Engineer: The binder covers a sheet and its neighboring loops on a halobacterial Lrp/AsnC family transcription regulator with a TrkA domain.

The target: MTYRPDEIDRRILYYLGANARDTSAPMIAEEVDVTPATVRNRINQLEESGIIRGYHTDINYEQSNGKVTTQFTCTAPVGKRSTFADKAAATPGIIHVRELLAGQDNLVITAVGEDTNDINRIAHQLSAAGLSIQREDIVIDERFQPYHRFAPEEDRAPSAVTDFQAVAGGGELVEFTVSETAGIAGMTLADAHREGLLPEKVLVVGIERDGSHITPNSDAEIEPGDLVSVFSPEALPEQLVTAFDSDTRSASEQA

The starting minibinder: RSRFLDFQLNKLSAEELFEIMLSLFAVFFKRSPGPSFVDPTIERKVQKLRKRFYDGDDDPDFKEEIIEFIDELLEKLREYLKKRRNR

Backbone model:
């Protein structure tokens, strides 16, 4: 399946990721200006494509009955990481397994036990399965946040990026707000390209200033407060984000 | 001569420009649900340029034609973004 999420799908993922139980299709539909039926269809598509893998309840096991939660950092044998991840997931007491692309410490396993003795029994089971346990850490707390780039514009984390759209073919369409301290502020597009702030294949689609559009020709100057729309045929280069500075964009900056 | 990004596009090879053109064109694919913004003339131009590329056309006029089409796509994308910003 090559389903590609659009802005509506990303907003759905944001709201569900924040709290799926406290979110309904009508509520999302109101936020993104579509019908609830459209939202339900999009959720089904996200599930069928495997983008949404499932839904889980965030449980405080210590509060529920004094359970102990422990994180095991393990090394699986060479070439067997996935197999050992399956073995770990099947072990009673394991509630989460994360595979990492690394030569060591490539499995991170979370277990819940009745007490420390139960945790030790689980540790022995993992070792007996062939995992090398590098660290054991008691988990005190954890926090979940949805991915900030899927948020509504006003709720996003401080960043120059104000909109993002992945498109078919692997390209990305991104909107930046130019901060007062941005390295690209005050430069023409030609100079920004020459200085390497705008990578060779990245295209400036448009510049909006005070509600008016500025034609993005070589002589166009980028100014603080501009909304700059950019098309990247490949994944967004980190240097591009840095050029716009990630400070919180604000229409009321000293204005 | 183009008034959009020609300072940048003229530095790229025809192959690089063709790849950028295809990536940019993908923005205009019909998306379900919702209204399509695919212009039939855009699709026909893409098919003509695609055929010339696969036929191995290295003529300088070919490169310039790709640049002109990229400019056209950028203008339409800008129009799309204006409509979308009616937030």
């Amino acid at each position: 399946m090559t389903y590609r999420p659009d802005e509506i799908d990303r907003r759905i993922l944001y709201y569900l990721g924040a709290n799926a139980r406290d979110t309904s299709a009508p509520m999302i539909a109101e936020e993104v200006d579509v019908t609830p039926a459209t939202v339900r269809n999009r959720i089904n598509q996200l599930e069928e494509s495997g983008i949404i893998r499932g839904y889980h309840t965030d449980i405080n096991y210590e509060q529920s009955n004094g359970k102990v939660t422990t994180q095991f950092t393990c090394t699986a044998p060479v070439g067997k990481r996935s197999t050992f991840a399956d073995k770990a997931a099947a072990t009673p007491g394991i509630i989460h397994v994360r595979e990492l692309l690394a030569g060591q410490d490539n499995l991170v396993i979370t277990a819940v036990g009745e007490d420390t003795n139960d945790i030790n029994r689980i540790a022995h089971q993992l070792s007996a399965a062939g995992l090398s346990i590098q660290r054991e850490d008691i988990v005190i707390d954890e926090r979940f946040q949805p991915y900030h780039r899927f948020a509504p514009e006003e709720d996003r984390a401080p960043s120059a990026v104000t909109d993002f759209q992945a498109v078919a073919g692997g390209g990305e369409l991104v909107e930046f707000t130019v901060s007062e301290t941005a390295g690209i502020a005050g430069m023409t597009l030609a100079d920004a390209h020459r200085e390497g702030l705008l990578p060779e294949k990245v295209l400036v689609v448009g510049i909006e200033r005070d509600g008016s559009h500025i034609t993005p020709n070589s002589d166009a100057e980028i100014e603080p407060g501009d909304l700059v729309s950019v098309f990247s045929p490949e994944a967004l280069p980190e240097q591009l984000v840095t050029a716009f500075d990630s400070d919180t964009r604000s229409a009321s900056e000293q204005a | 001569r183009s008034r959009f990004l020609d300072f940048q596009l003229n530095k790229l090879s025809a192959e690089e420009l063709f790849e950028i053109m295809l990536s940019l064109f993908a923005v205009f694919f019909k998306r379900s649900p919702g209204p399509s913004f695919v212009d039939p003339t855009i699709e026909r131009k893409v098919q003509k340029l695609r055929k010339r590329f696969y036929d191995g056309d290295d003529d300088p006029d070919f490169k310039e034609e790709i640049i002109e089409f990229i400019d056209e796509l950028l203008e339409k994308l800008r129009e799309y973004l204006k409509k979308r910003r009616n937030r």

Analyst: That surface mixes exposed hydrophobic side chains with acidic ones. The binder has 87 residues, so higher numbers belong to the target. All structures and binding effects here are predicted from modelled interfaces, not measured. Each mutant is compared with the reference, the best design so far.

Engineer: Take isoleucine in place of Glu19, glutamate in place of Leu24 and tyrosine in place of Arg85. On the target, Glu19 grazes Lys201, Leu24 rests on Phe231, and Arg85 salt-bridges Glu175 and Glu208. Is this mutant a downgrade?

Analyst: Yes, a large predicted downgrade, with no dependable placement. Putting charge against Phe231 and losing salt bridges could both hurt.

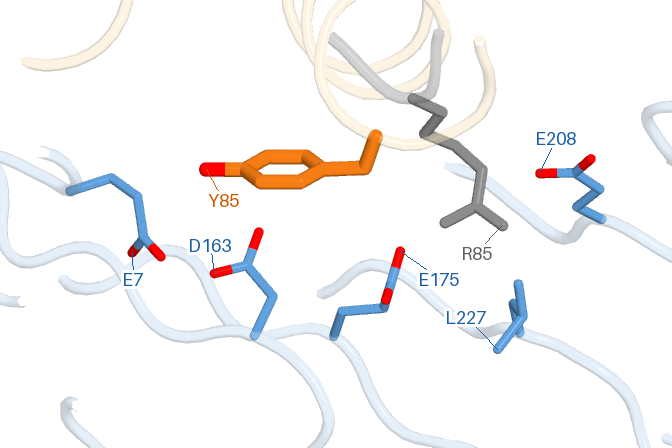
Tyrosine in place of Arg85 near Glu175 and Glu208, with the old side chain gray, the new orange and target residues blue. The close-ups each come from a single predicted structure, whose polar contacts are dashed; the text counts only contacts that most of the models share.

Engineer: Should I prioritize aspartate in place of Ala26 with histidine in place of Arg78? Ala26 brushes Ala168; Arg78 lies against Val205, hydrogen-bonding to its backbone.

Analyst: No, predicted binding falls. His78 keeps the bond without the packing, and Asp26 finds no steady partner. The binder shifts and Arg84 loses its salt bridge to Asp163, which may contribute.

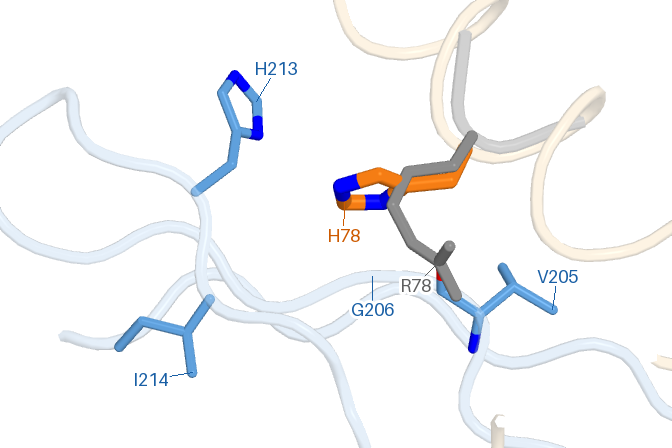
Histidine in place of Arg78, near Val205 and His213.

Engineer: Consider phenylalanine in place of Leu9, which skims Leu203, serine in place of Arg78 and tyrosine in place of Arg85. Stronger or weaker?

Analyst: Weaker, as modelled. The binder moves, Phe9 gains nothing, and Ser78 hardly reaches Val205. Tyr85 hydrogen-bonds to Glu175, but its neutral ring probably substitutes poorly for two salt bridges.

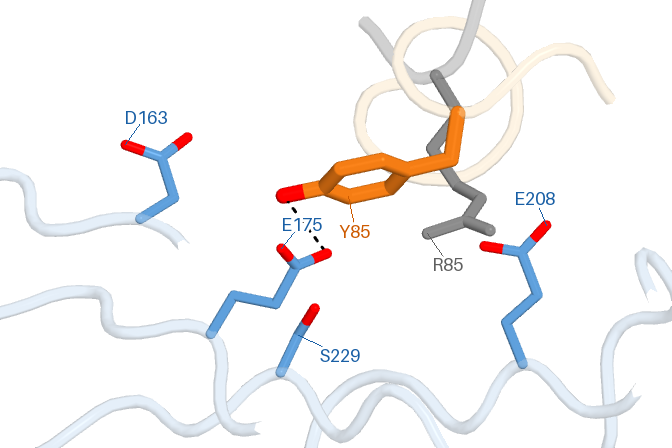
Tyrosine in place of Arg85, near Glu175, Glu208 and Ser229.

Engineer: What happens with arginine in place of Leu5, tyrosine in place of Gln8 and tyrosine in place of Arg85? Leu5 touches Leu203; Gln8 touches His193 and hydrogen-bonds to the backbone of Glu200 and Val202.

Analyst: Predicted binding weakens. Tyr8 bonds to His193 and the Val204 backbone instead, Arg5 has no steady partner, and Tyr85 again forms no salt bridge. The shifted binder also loses Leu74's contact with Leu203, so reduced hydrophobic cover may matter.

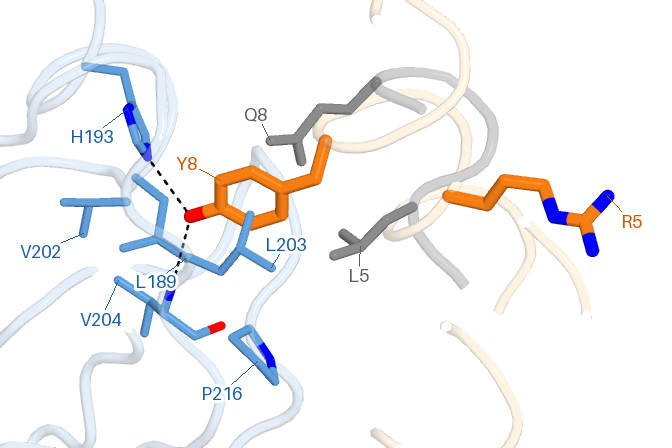
Tyrosine in place of Gln8 and arginine in place of Leu5, near His193, Leu203 and Val204.

Engineer: Next come alanine in place of Phe4, threonine in place of Ala26 and phenylalanine in place of Val27. Phe4 meets Pro216, and Val27 meets Val167 and Phe231. A downgrade?

Analyst: No, a predicted upgrade, and all three carry into the reference. Ala4 still touches Pro216, Thr26 settles against Gly169 and Gly170, and Phe27 adds Gln165, Gly170 and Leu173. Fuller coverage of this patch plausibly helps, though no replacement is isolated.

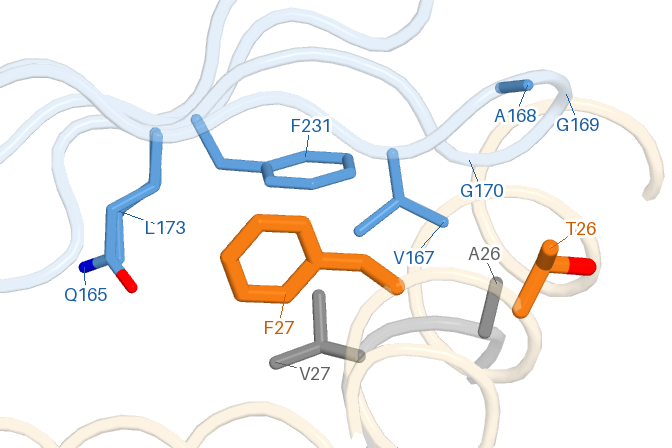
Phenylalanine in place of Val27 and threonine in place of Ala26, near Val167, Gly170, Leu173 and Phe231.

Engineer: Should I prioritize valine in place of Phe7 with isoleucine in place of Thr26? Phe7 spans Leu189, Ala190, His193, Asn217 and Ser218; Thr26 covers those two glycines.

Analyst: No, expected binding falls. In a shifted pose, Val7 only brushes Ser218 and Ile26 keeps just Gly170. Valine is probably too short to replace the ring.

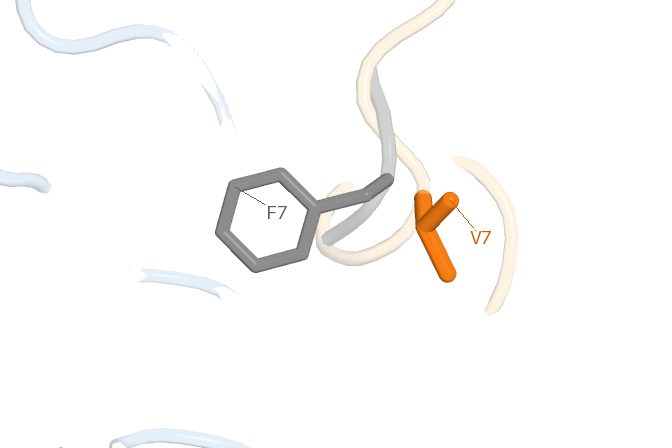
Valine in place of Phe7, with no target residue close enough to draw.

Engineer: Stronger or weaker with valine in place of Ala4, beside Pro216, and phenylalanine in place of Gln8, which now also hydrogen-bonds to His193?

Analyst: Much weaker, by prediction. Both make more nonpolar contact, but Phe8 cannot form glutamine's hydrogen bonds, and Phe7 loses Leu189, His193 and Ser218. The added bulk may displace it.

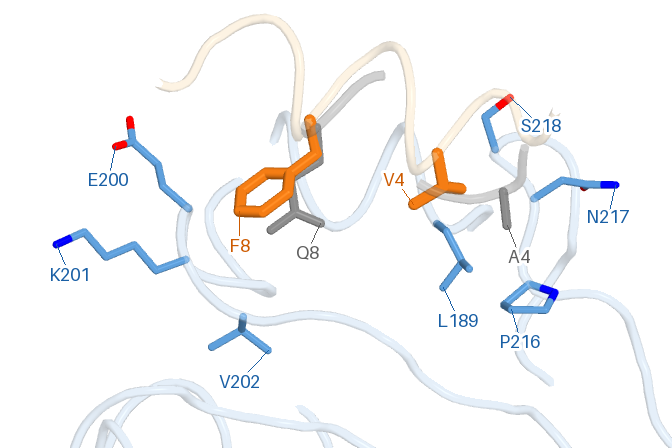
Phenylalanine in place of Gln8 and valine in place of Ala4, near Glu200, Val202 and Pro216.

Engineer: What happens with isoleucine in place of Leu77, which contacts Leu173 and Val205, and lysine in place of the salt-bridging Arg85?

Analyst: Modelled binding weakens. Lys85 keeps both bridges, but Ile77 loses Leu173. Tyr80's hydrogen bond to Gln165 and Arg84's bridge to Asp163 also go, suggesting that shape matters alongside charge.

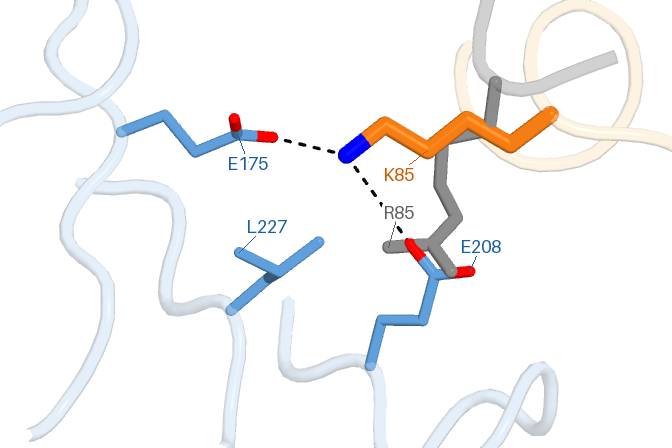
Lysine in place of Arg85, near Glu175, Glu208 and Leu227.

Engineer: Is methionine in place of Leu77 with leucine in place of Arg78, both neighbors of Val205, a downgrade?

Analyst: Yes, a predicted downgrade. Met77 keeps its partners and adds Phe231, but Leu78 contacts His213 instead and cannot hydrogen-bond to the Val205 backbone. That loss may outweigh the extra packing.

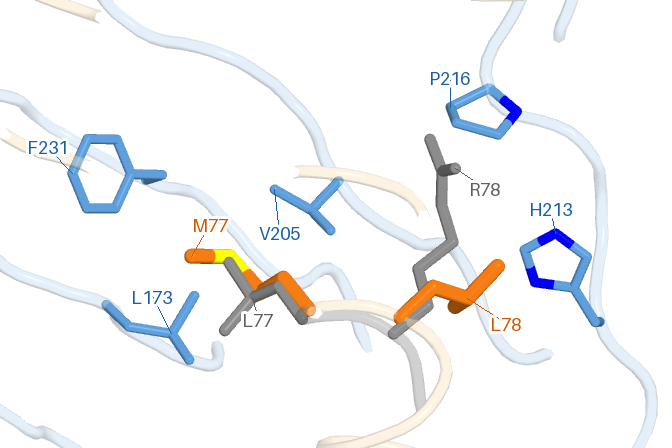
Methionine in place of Leu77 and leucine in place of Arg78, near Val205, His213 and Phe231.

Engineer: Should I prioritize tyrosine in place of Leu9, at the edge of Leu203, with methionine in place of Phe27, which stretches from Gln165 to Phe231?

Analyst: No particular reason; predicted binding is about unchanged, and the reference stays. Tyr9 has no steady contact, and the shifted Met27 keeps only Leu173 and Phe231. Perhaps those two matter most.

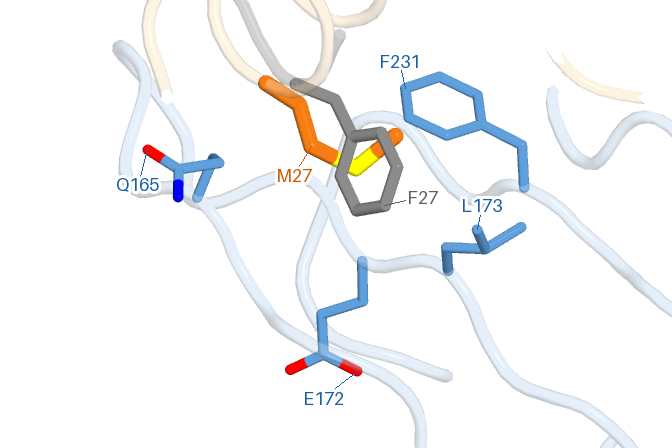
Methionine in place of Phe27, near Gln165, Leu173 and Phe231.

Engineer: Try arginine in place of Gln8 and glutamine in place of Arg85, changing the partners of His193 and the two glutamates. Stronger or weaker?

Analyst: Much weaker in the prediction. Arg8 preserves the hydrogen bonds, but Gln85 trades both salt bridges for a hydrogen bond to Glu208. Phe7 also loses Leu189 and His193, so either replacement could be responsible.

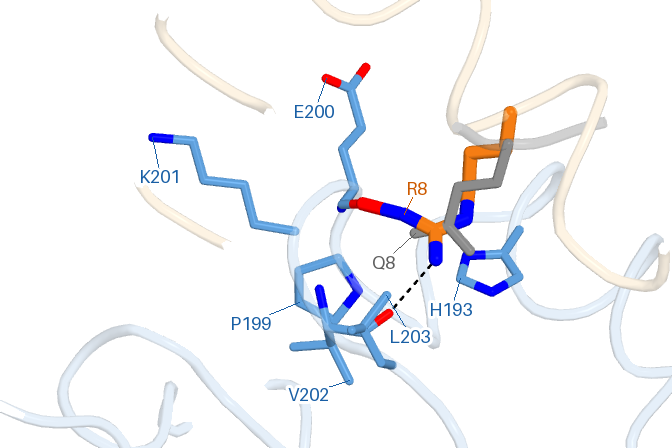
Arginine in place of Gln8, near His193, Glu200 and Val202.

Engineer: What happens with serine in place of Arg1, which has no steady partner, and isoleucine in place of Leu81, which touches Leu173?

Analyst: Predicted binding improves, and both join the reference. Ser1 stays free, Ile81 adds Val205, and Leu77 reaches Phe231. The branched side chain may fit the sheet more snugly.

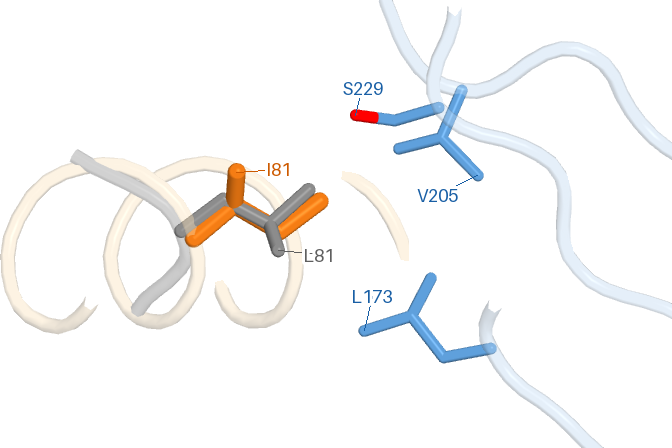
Isoleucine in place of Leu81, near Leu173, Val205 and Ser229.

Engineer: Is glutamate in place of Leu12, which leans on Glu200, with leucine in place of Phe27, over Leu173 and Phe231, a downgrade?

Analyst: Yes, a large predicted one, with no reliable docking. Glu12 may repel Glu200. Since the methionine mutant held up, losing the ring alone seems an unlikely explanation.

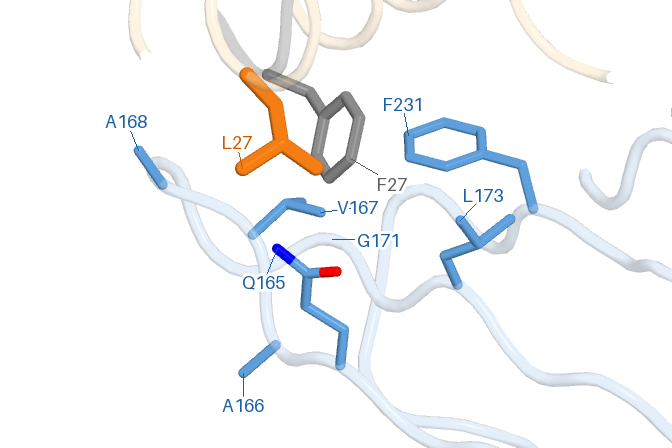
Leucine in place of Phe27, near Val167, Leu173 and Phe231.

Engineer: Should I prioritize valine in place of Ala4 and valine in place of Glu19? Ala4 touches Pro216 and Asn217; Glu19 now salt-bridges Lys201, close to Glu234.

Analyst: No, computed binding falls. Val4 adds Thr215, but Val19 loses contact, the binder shifts, and Phe27 leaves Gln165. The missing salt bridge is a plausible cause.

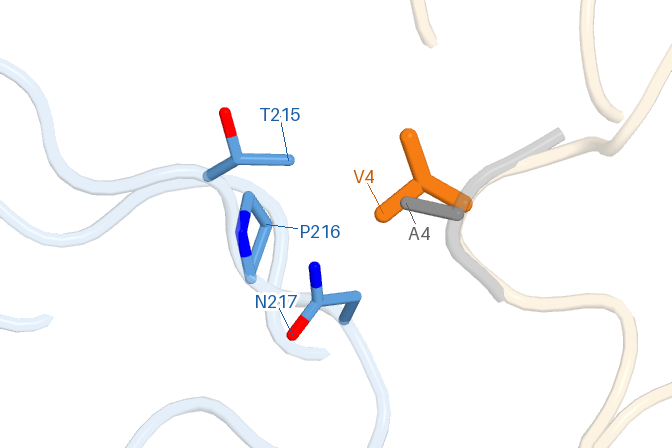
Valine in place of Ala4, near Thr215, Pro216 and Asn217.

Engineer: Stronger or weaker with aspartate in place of Glu16 and asparagine in place of Leu22? Glu16 touches Lys201 near the like-charged Glu200; Leu22 has no steady partner.

Analyst: Stronger, as predicted, so both are kept. Asp16 retains Lys201 without crowding Glu200, probably easing repulsion. Asn22 just brushes Gly169, and Glu19 gains Pro233.

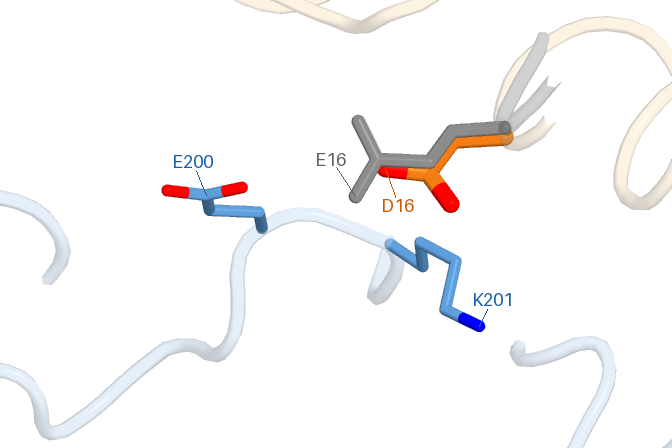
Aspartate in place of Glu16, near Glu200 and Lys201.

Engineer: Which design is best overall?

Analyst: This last mutant, predicted to bind far better than the start, with a confidently modelled interface.

Its sequence: SSRALDFQLNKLSAEDLFEIMNSLFTFFFKRSPGPSFVDPTIERKVQKLRKRFYDGDDDPDFKEEIIEFIDELLEKLREYIKKRRNR

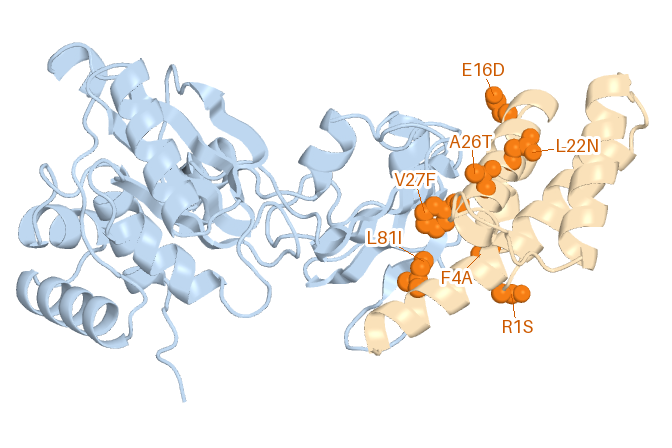
The final complex, target pale blue and binder pale orange, with side chains that differ from the start as orange spheres.

Engineer: What does this target want from a binder?

Analyst: The predictions favor hydrophobic cover over target Leu173, Leu203, Val205 and Phe231, supplied by binder Leu5, Leu24, Leu74, Leu77, Ile81 and Phe27, where methionine seems tolerable. They also favor an aromatic at 7, a small residue at 4 and threonine against the glycine loop at 26.

Around that core, they favor Gln8 and Arg78 bonding to target backbone, Glu19 pairing with Lys201, and Arg84 and Arg85 facing Asp163, Glu175 and Glu208. They disfavor acids at 24 or crowding Glu200, and trading polar anchors for hydrophobic bulk. Because the replacements came in groups, each individual preference remains an inference.